# Reading a Helical Interface: A Minibinder on a Cullin Neddylation Domain

The target is the cullin neddylation domain-containing protein from *Kingdonia uniflora*, and the binder is a 92-residue minibinder. Domains of this family carry the lysine to which the small protein NEDD8 is attached.

Target sequence: MDFFEFNSKFTHTRTELKTPLLLTEEERWDKKTRIFEFINQNKTSEIDAMIIKVMKNHKVLAHQQLAKCVIELSKTFQPDEETIKKRIESLIEHRYMRRDELNDRKYWYVP

Starting binder sequence: SKEKIFKAAIKAIEGLFKSGDVFAATRALFQLVILFELDELDPEELKDLKEIAKKILKAASEDDDDDFVNKFIKKQLKMAIEILEDFMAENQ

A model of the two together, with the target as the first chain:
Amino acid sequence: MDFFEFNSKFTHTRTELKTPLLLTEEERWDKKTRIFEFINQNKTSEIDAMIIKVMKNHKVLAHQQLAKCVIELSKTFQPDEETIKKRIESLIEHRYMRRDELNDRKYWYVP
Amino acid sequence: SKEKIFKAAIKAIEGLFKSGDVFAATRALFQLVILFELDELDPEELKDLKEIAKKILKAASEDDDDDFVNKFIKKQLKMAIEILEDFMAENQ
Repeated sequence: MDFFEFNSKFTHTRTELKTPLLLTEEERWDKKTRIFEFINQNKTSEIDAMIIKVMKNHKVLAHQQLAKCVIELSKTFQPDEETIKKRIESLIEHRYMRRDELNDRKYWYVP
Repeated sequence: SKEKIFKAAIKAIEGLFKSGDVFAATRALFQLVILFELDELDPEELKDLKEIAKKILKAASEDDDDDFVNKFIKKQLKMAIEILEDFMAENQ
């Protein structure tokens, strides 16, 4: 099948993009996919690092205070509350943080 | 221009880790990678990107306090450098 995808049928910006896409499209797609997968994995680890950075500085925080600090620190990447909760649970499971014995909505940094 | 924005971003990242905020420098590097698609960078820009990542890694590696955050920084930068080197080798 002969196709005329992105030869010169796009006049302005699209035409400039078409020429590189015809011969290297699979190679570009593979490299972009690998980079995006790495970045997505990094976002989870970045949230973990932000949580621990905040907790190391404050030593003890209630959940709402921790979540607020993480959201403020994130600025351009805005994790939702559920994502933050899941990362907190993971960090507790791996013993980087612990819950307060009397108030399970309060966390302690574990050195 | 795109080239001027890229160079300004590299200088900003340098300022961040030289001021001691290695975590912020690492975050800025990843935002730069997201913002500038790697296949849109010329070889000199790709080299600059790899070199700044190596400088941040060196700064993190020289930190006496090798805590969770510092280990995260070193792990992420080592992987990013590997990806950059693979990409540069395939686009000579």

The binder covers a mostly helical surface of the target. At its middle lies a greasy patch made by Ile35, Phe38 and Ile39. On one side are the basic residues Arg28, Lys31, Lys32 and Arg34. On the other, Asn42, Ser45 and Glu46 lead to Ala49, Met50, Ile52, Lys53 and Lys56. Loop residues Thr76, Phe77 and Tyr96 sit at the margin.

The starting binder meets this surface mainly with helix 2 and helix 4, while acidic loop residues face the target's lysines and arginine. Every structure and outcome here is a computer estimate drawn from predicted interfaces; nothing has been measured.

Each step changes the running best, meaning the best design so far. Swaps are carried forward only when the new design is predicted to be better.

## Step 1: E37V/Q76I

The swaps are E37V, in a loop, and Q76I, on helix 4. Together they make a better predicted binder, which becomes the running best. Glu37 forms a salt bridge with target Lys32; Val37 only packs against it. Gln76 hydrogen-bonds to target Asn42, whereas Ile76 keeps the packing alone. Elsewhere, binder Phe30 gains contact with Glu46, Val33 with Phe38 and Phe87 with Ile35. Added greasy contact may outweigh the lost polar ones, but the two swaps cannot be credited separately.

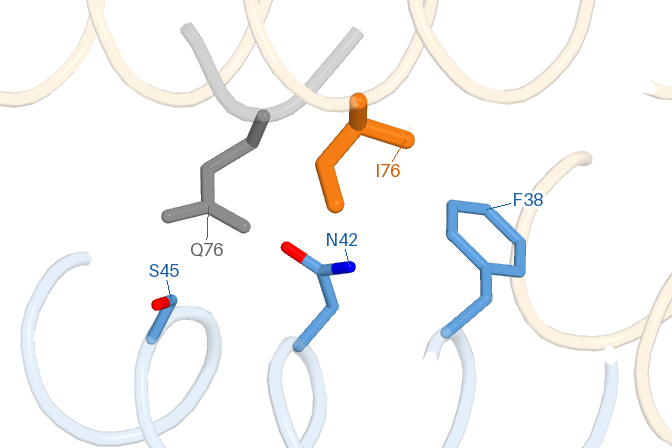
Q76I beside target residues Phe38, Asn42 and Ser45, with the old side chain gray, the new one orange and the target's residues blue. Throughout, dashed lines are the polar contacts of just the one model drawn; the text follows the consensus of the predictions, so the two can differ.

## Step 2: M79Q

The swap is M79Q, on helix 4. Predicted affinity increases by a large margin, and Gln79 joins the running best. Met79 packs on target Phe38. Gln79 keeps that contact and adds a hydrogen bond to target Asn42. The likely reason is polarity: an amide can pair with asparagine, and a thioether side chain is poorly suited to do so.

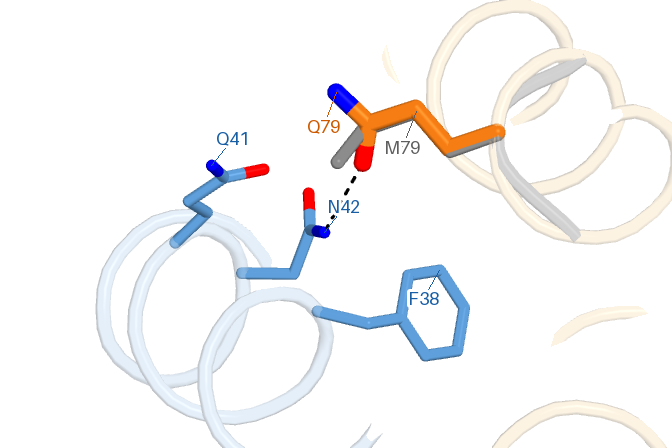
M79Q near target residues Phe38, Gln41 and Asn42, with the earlier binder laid onto the new pose.

## Step 3: L38E/A80I

L38E alters a loop residue and A80I one on helix 4. The pair is predicted to be strongly deleterious, so the running best stands. Leu38 packs on target Ile35; Glu38 loses that contact and only grazes Phe36. Ile80 still packs on target Phe38, as Ala80 does. A charged side chain is a poor replacement for a greasy one beside isoleucine, which may explain part of the fall, though the larger Ile80 could also contribute.

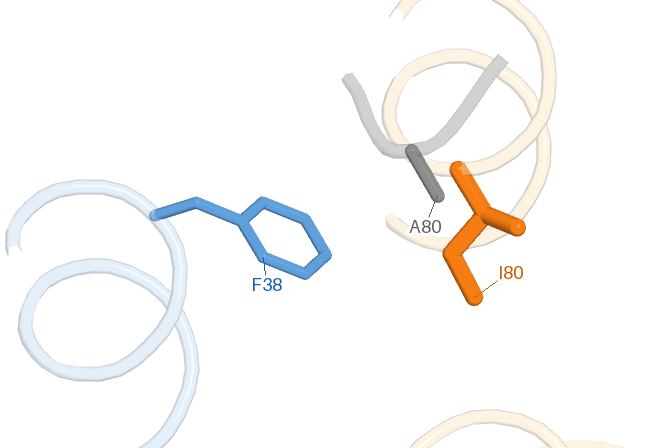
A80I facing target residue Phe38.

## Step 4: L35N/F72Y

Here L35N, on helix 2, is joined to F72Y, on helix 4. The design scores far below the running best in the prediction and is set aside. Leu35 has only a faint contact with target Phe77, and Asn35 has none that is steady. Tyr72 retains the packing of Phe72 on target Ser45, Glu46 and Ala49. Both swaps add polarity to a greasy position, a plausible cause, but this pair cannot say which matters more.

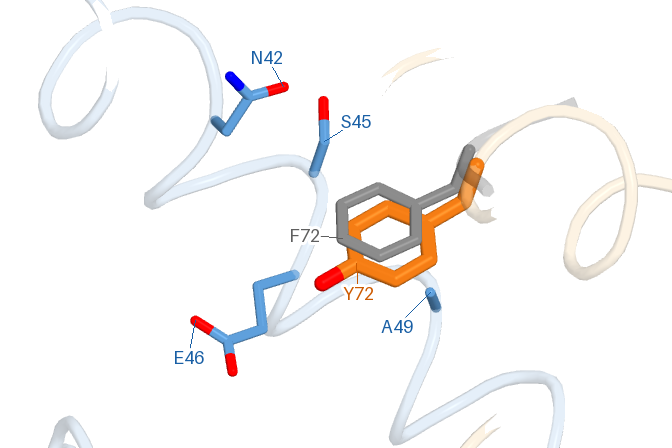
F72Y among target residues Asn42, Ser45, Glu46 and Ala49.

## Step 5: F23L/R27L

Both swaps, F23L and R27L, lie on helix 2. The result is a poorer predicted binder, and neither is kept. Phe23 packs on target Ala49, Met50 and Lys53, while Leu23 reaches only Lys53. Arg27 packs on Glu46 and Met50, forms a salt bridge with Glu46, and hydrogen-bonds through its side chain to the backbone of Leu73 and Ser74. Leu27 keeps just the packing. An uncharged leucine cannot replace those polar links, though the smaller Leu23 may share the blame.

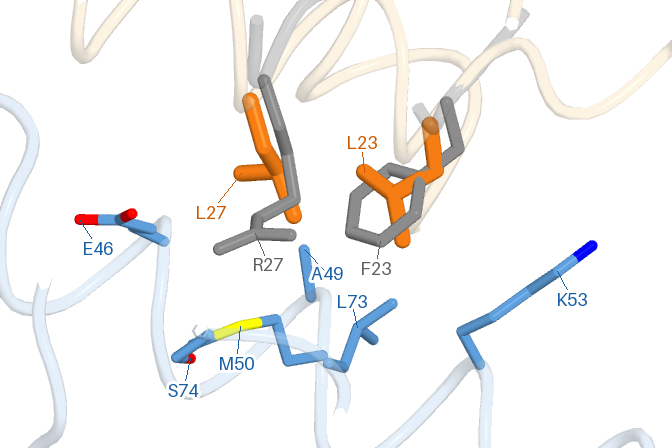
R27L and F23L with target residues Glu46, Ala49, Met50, Lys53, Leu73 and Ser74.

## Step 6: E3Q/L35A

E3Q changes helix 1 and L35A changes helix 2. Predicted affinity decreases, leaving the running best as it was. Position 3 has no steady target contact before or after. Leu35's faint touch on target Phe77 disappears with Ala35. So little direct contact is at stake that the interface does not explain the drop; Leu35 may matter inside the binder, where alanine would fill less space.

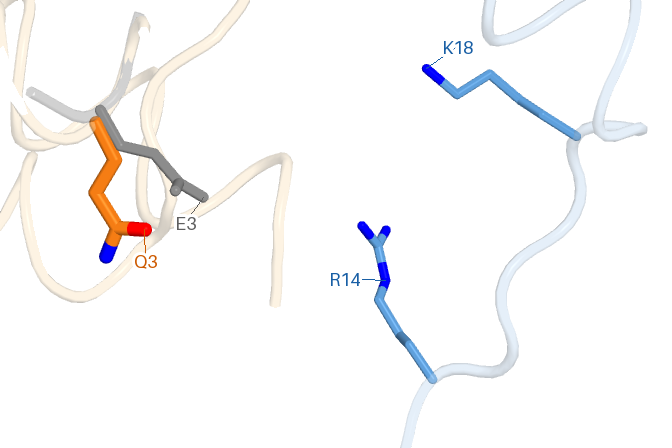
E3Q shown with target residues Arg14 and Lys18.

## Step 7: F30M

The swap is F30M, on helix 2. It is predicted to be neutral, and the running best keeps Phe30. Phe30 packs on target Phe38, Ile39, Asn42 and Glu46, while Met30 holds only Phe38. Methionine is also large and greasy, which may be why the predicted cost is so small despite the thinner contact.

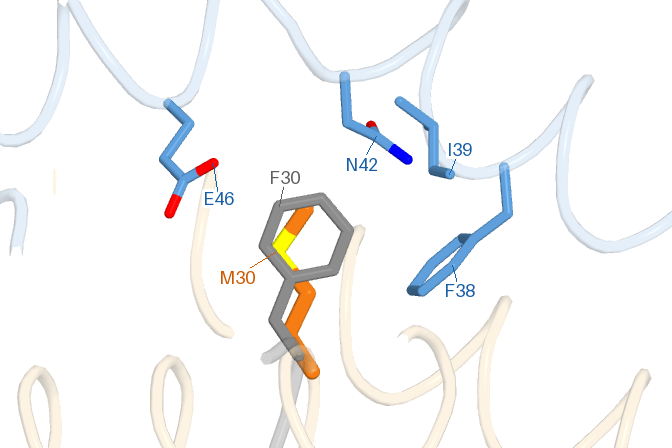
F30M against target residues Phe38, Ile39, Asn42 and Glu46.

## Step 8: F72Y

F72Y, on helix 4, now appears alone. The predicted effect is strongly negative, and Phe72 stays. Tyr72 still packs on target Ser45, Glu46 and Ala49, so the listed contacts at this position do not account for the fall. A reasonable inference is that the added hydroxyl is unwelcome in this packed spot. The swap is harmful without any change at position 35.

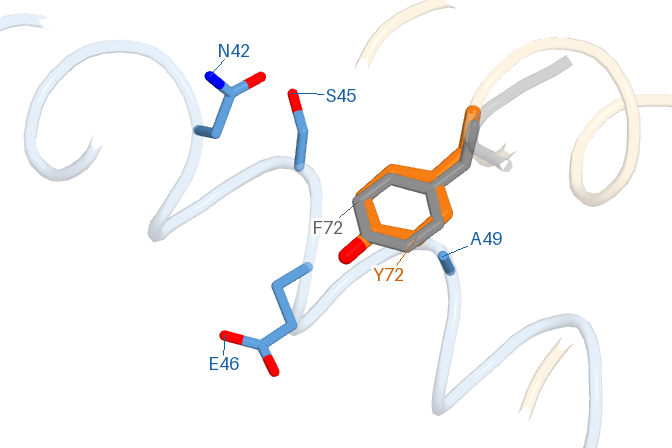
F72Y, tested alone, beside target residues Asn42, Ser45, Glu46 and Ala49.

## Step 9: F87Y

This step makes the same kind of swap elsewhere on helix 4: F87Y. The design scores level with the running best in the prediction, so nothing is carried forward. Both Phe87 and Tyr87 pack on target Lys31 and Ile35. The aromatic ring is preserved, and the extra hydroxyl seems to be tolerated here.

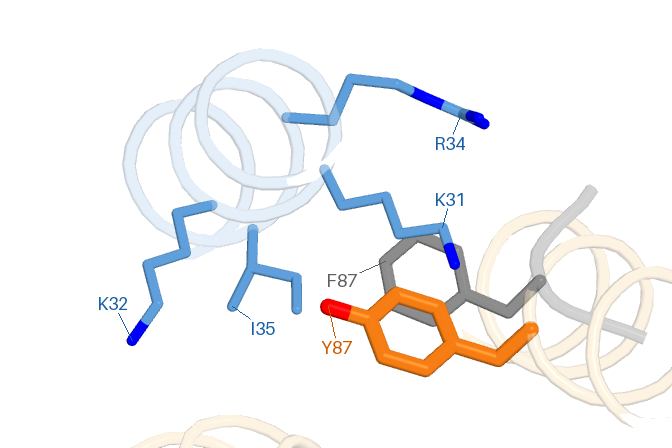
F87Y near target residues Lys31, Lys32, Arg34 and Ile35.

## Step 10: F23Q/I76T

F23Q, on helix 2, is paired with I76T, on helix 4. This is a far poorer predicted binder, and the running best is unchanged. Phe23 packs on target Ala49, Met50 and Lys53, and Ile76 on Phe38 and Asn42. The prediction settles on no reliable placement for the variant, so its new contacts cannot be read. Both swaps trade greasy surface for polar, a likely but undivided cause.

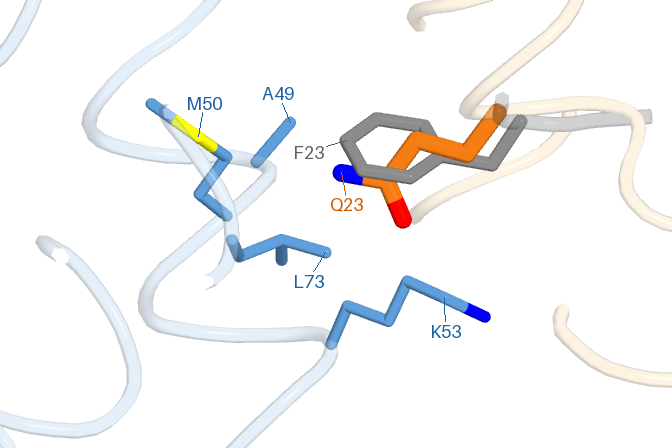
F23Q by target residues Ala49, Met50, Lys53 and Leu73, with the variant laid onto the earlier design's pose.

## Step 11: L35W

The swap is L35W, on helix 2. It is predicted to be deleterious and is dropped. Leu35 scarcely meets target Phe77, and Trp35 makes no steady target contact at all. The contacts offer little explanation; the much bulkier tryptophan may instead disturb how the binder itself packs.

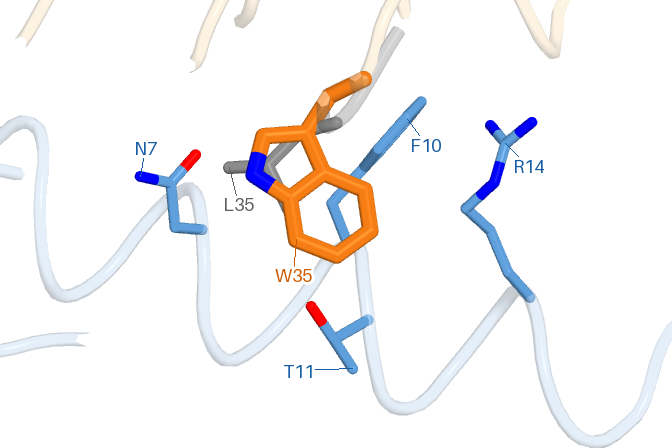
L35W with target residues Asn7, Phe10, Thr11 and Arg14, the earlier binder laid onto the new pose.

## Step 12: A80F/F87E

A80F and F87E both fall on helix 4. Together they score below the running best in the prediction and are not kept. Phe80 still packs on target Phe38, as Ala80 does. Glu87 keeps contact with Lys31 but loses Ile35, perhaps because a charged side chain suits isoleucine poorly. The binder also shifts on the target, and Phe30 loses Asn42 and Glu46, so neither swap can be blamed alone.

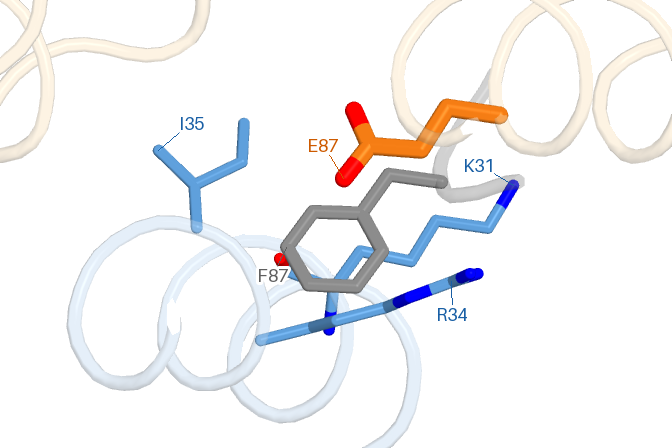
F87E close to target residues Lys31, Arg34 and Ile35.

## Step 13: E3R/R27P

E3R is on helix 1 and R27P on helix 2. Predicted affinity decreases sharply, and the running best remains. Position 3 again has no steady target contact. Pro27 keeps some packing on target Glu46 but loses the salt bridge and the hydrogen bonds to the backbone of Leu73 and Ser74. Proline also disrupts helices, which may relate to the shifted pose, though the pair leaves the cause unproven.

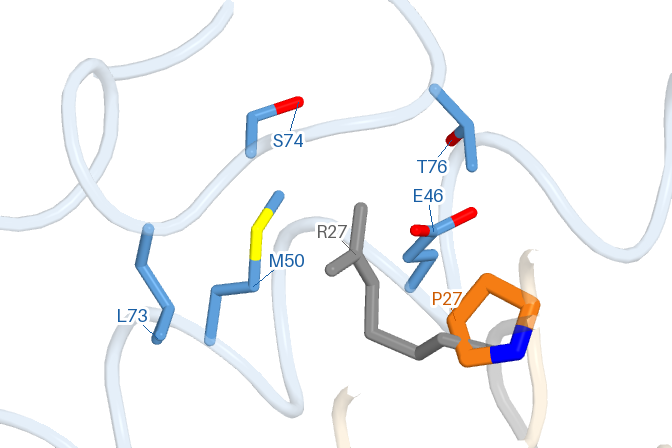
R27P among target residues Glu46, Met50, Leu73, Ser74 and Thr76.

## Step 14: D67E

The swap is D67E, in a loop. The predicted effect is negative and large, so Asp67 stays. Both Asp67 and Glu67 form a salt bridge with target Lys56, and the charge is unchanged. The contacts therefore do not explain the result. What differs is length, and the longer glutamate may fit this loop less well.

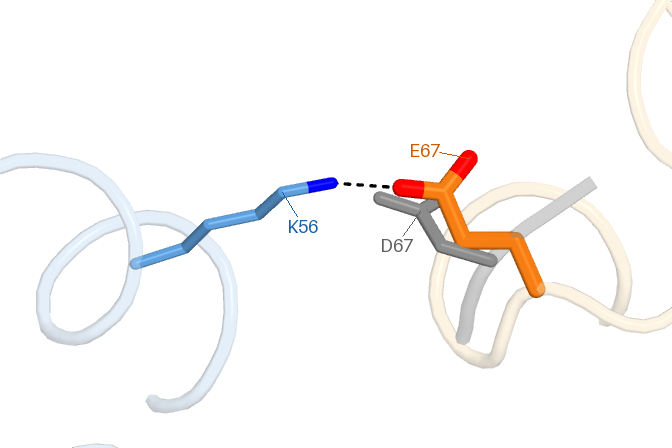
D67E facing target residue Lys56.

## Step 15: F72L

F72L returns to helix 4. It is predicted to be strongly deleterious, and the running best holds. Phe72 packs on target Ser45, Glu46 and Ala49; with Leu72 the prediction gives no dependable pose to compare. Leucine is greasy but lacks an aromatic ring, so greasiness alone appears insufficient here.

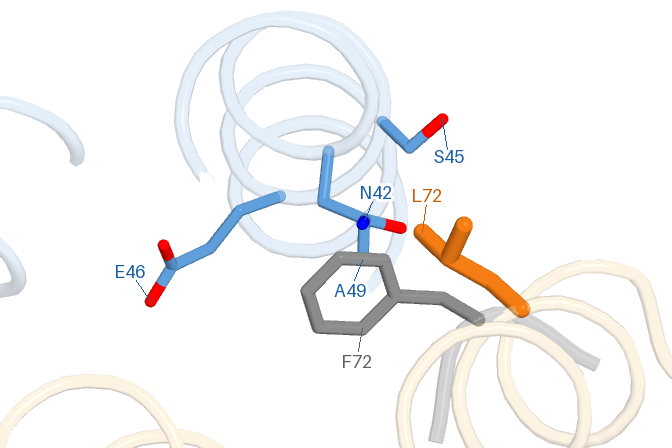
F72L beside target residues Asn42, Ser45, Glu46 and Ala49.

## Step 16: L35G

The swap is L35G, on helix 2. The outcome is a far poorer predicted binder, and Leu35 is retained. Gly35 gives up the faint contact with target Phe77, a small loss for so large a fall. Glycine has no side chain and loosens helices, so the damage may lie within the binder.

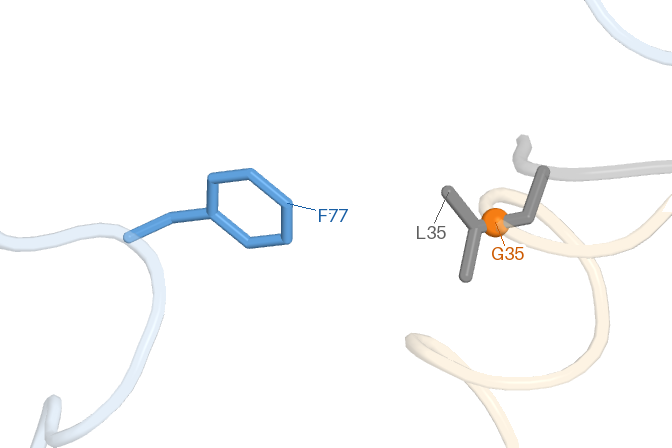
L35G near target residue Phe77.

## Step 17: R27V/D65M

R27V is on helix 2 and D65M in a loop. The pair scores far below the running best in the prediction and is rejected. Val27 packs on target Met50 but loses Arg27's salt bridge with Glu46 and its hydrogen bonds to the backbone of Leu73 and Ser74. Met65 loses Asp65's salt bridge with Lys56. Removing charge at both places is a likely cause, in unknown shares.

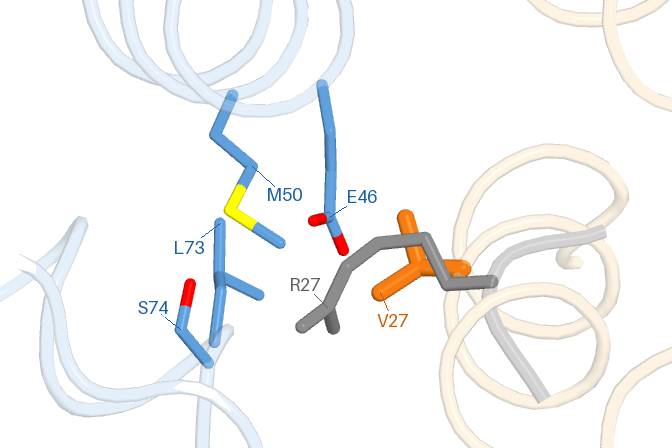
R27V with target residues Glu46, Met50, Leu73 and Ser74.

## The resulting design

The overall best is the design from Step 2, which carries E37V, Q76I and M79Q. It is predicted to bind far better than the starting binder.

Best binder sequence: SKEKIFKAAIKAIEGLFKSGDVFAATRALFQLVILFVLDELDPEELKDLKEIAKKILKAASEDDDDDFVNKFIKKILKQAIEILEDFMAENQ

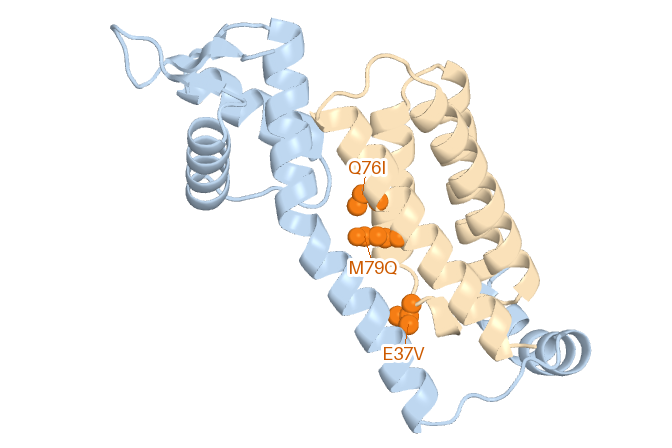
The whole complex, target pale blue and binder pale orange, with the side chains that differ from the start as orange spheres.

## What this target wants from a binder

The predictions favor a greasy core flanked by well-placed charges. The clearest requirement is at binder position 72, against target Ser45, Glu46 and Ala49: phenylalanine is preferred, and both tyrosine and leucine alone are costly. Position 79 favors glutamine, which packs on Phe38 and hydrogen-bonds to Asn42. Positions 30 and 87 are more forgiving, since methionine and tyrosine, respectively, are neutral there.

Position 35 favors leucine although it hardly meets the target; tryptophan and glycine are each harmful alone, a reminder that a binder's own packing may matter. At position 67, aspartate is preferred over glutamate even though both pair with Lys56.

Other lessons are less certain because swaps came together. Isoleucine at 76 and valine at 37 arrive in one favorable pair. Every design that loses Phe23 or Arg27 is predicted to be worse, which supports an aromatic residue near Ala49 and Met50 and an arginine near Glu46, but neither is isolated. The same doubt covers Leu38 beside Ile35, Ala80 beside Phe38 and Asp65 beside Lys56. On present evidence, the predictions advise against putting charge against the greasy patch, proline in helix 2, or a near-lookalike residue where the fit is tight.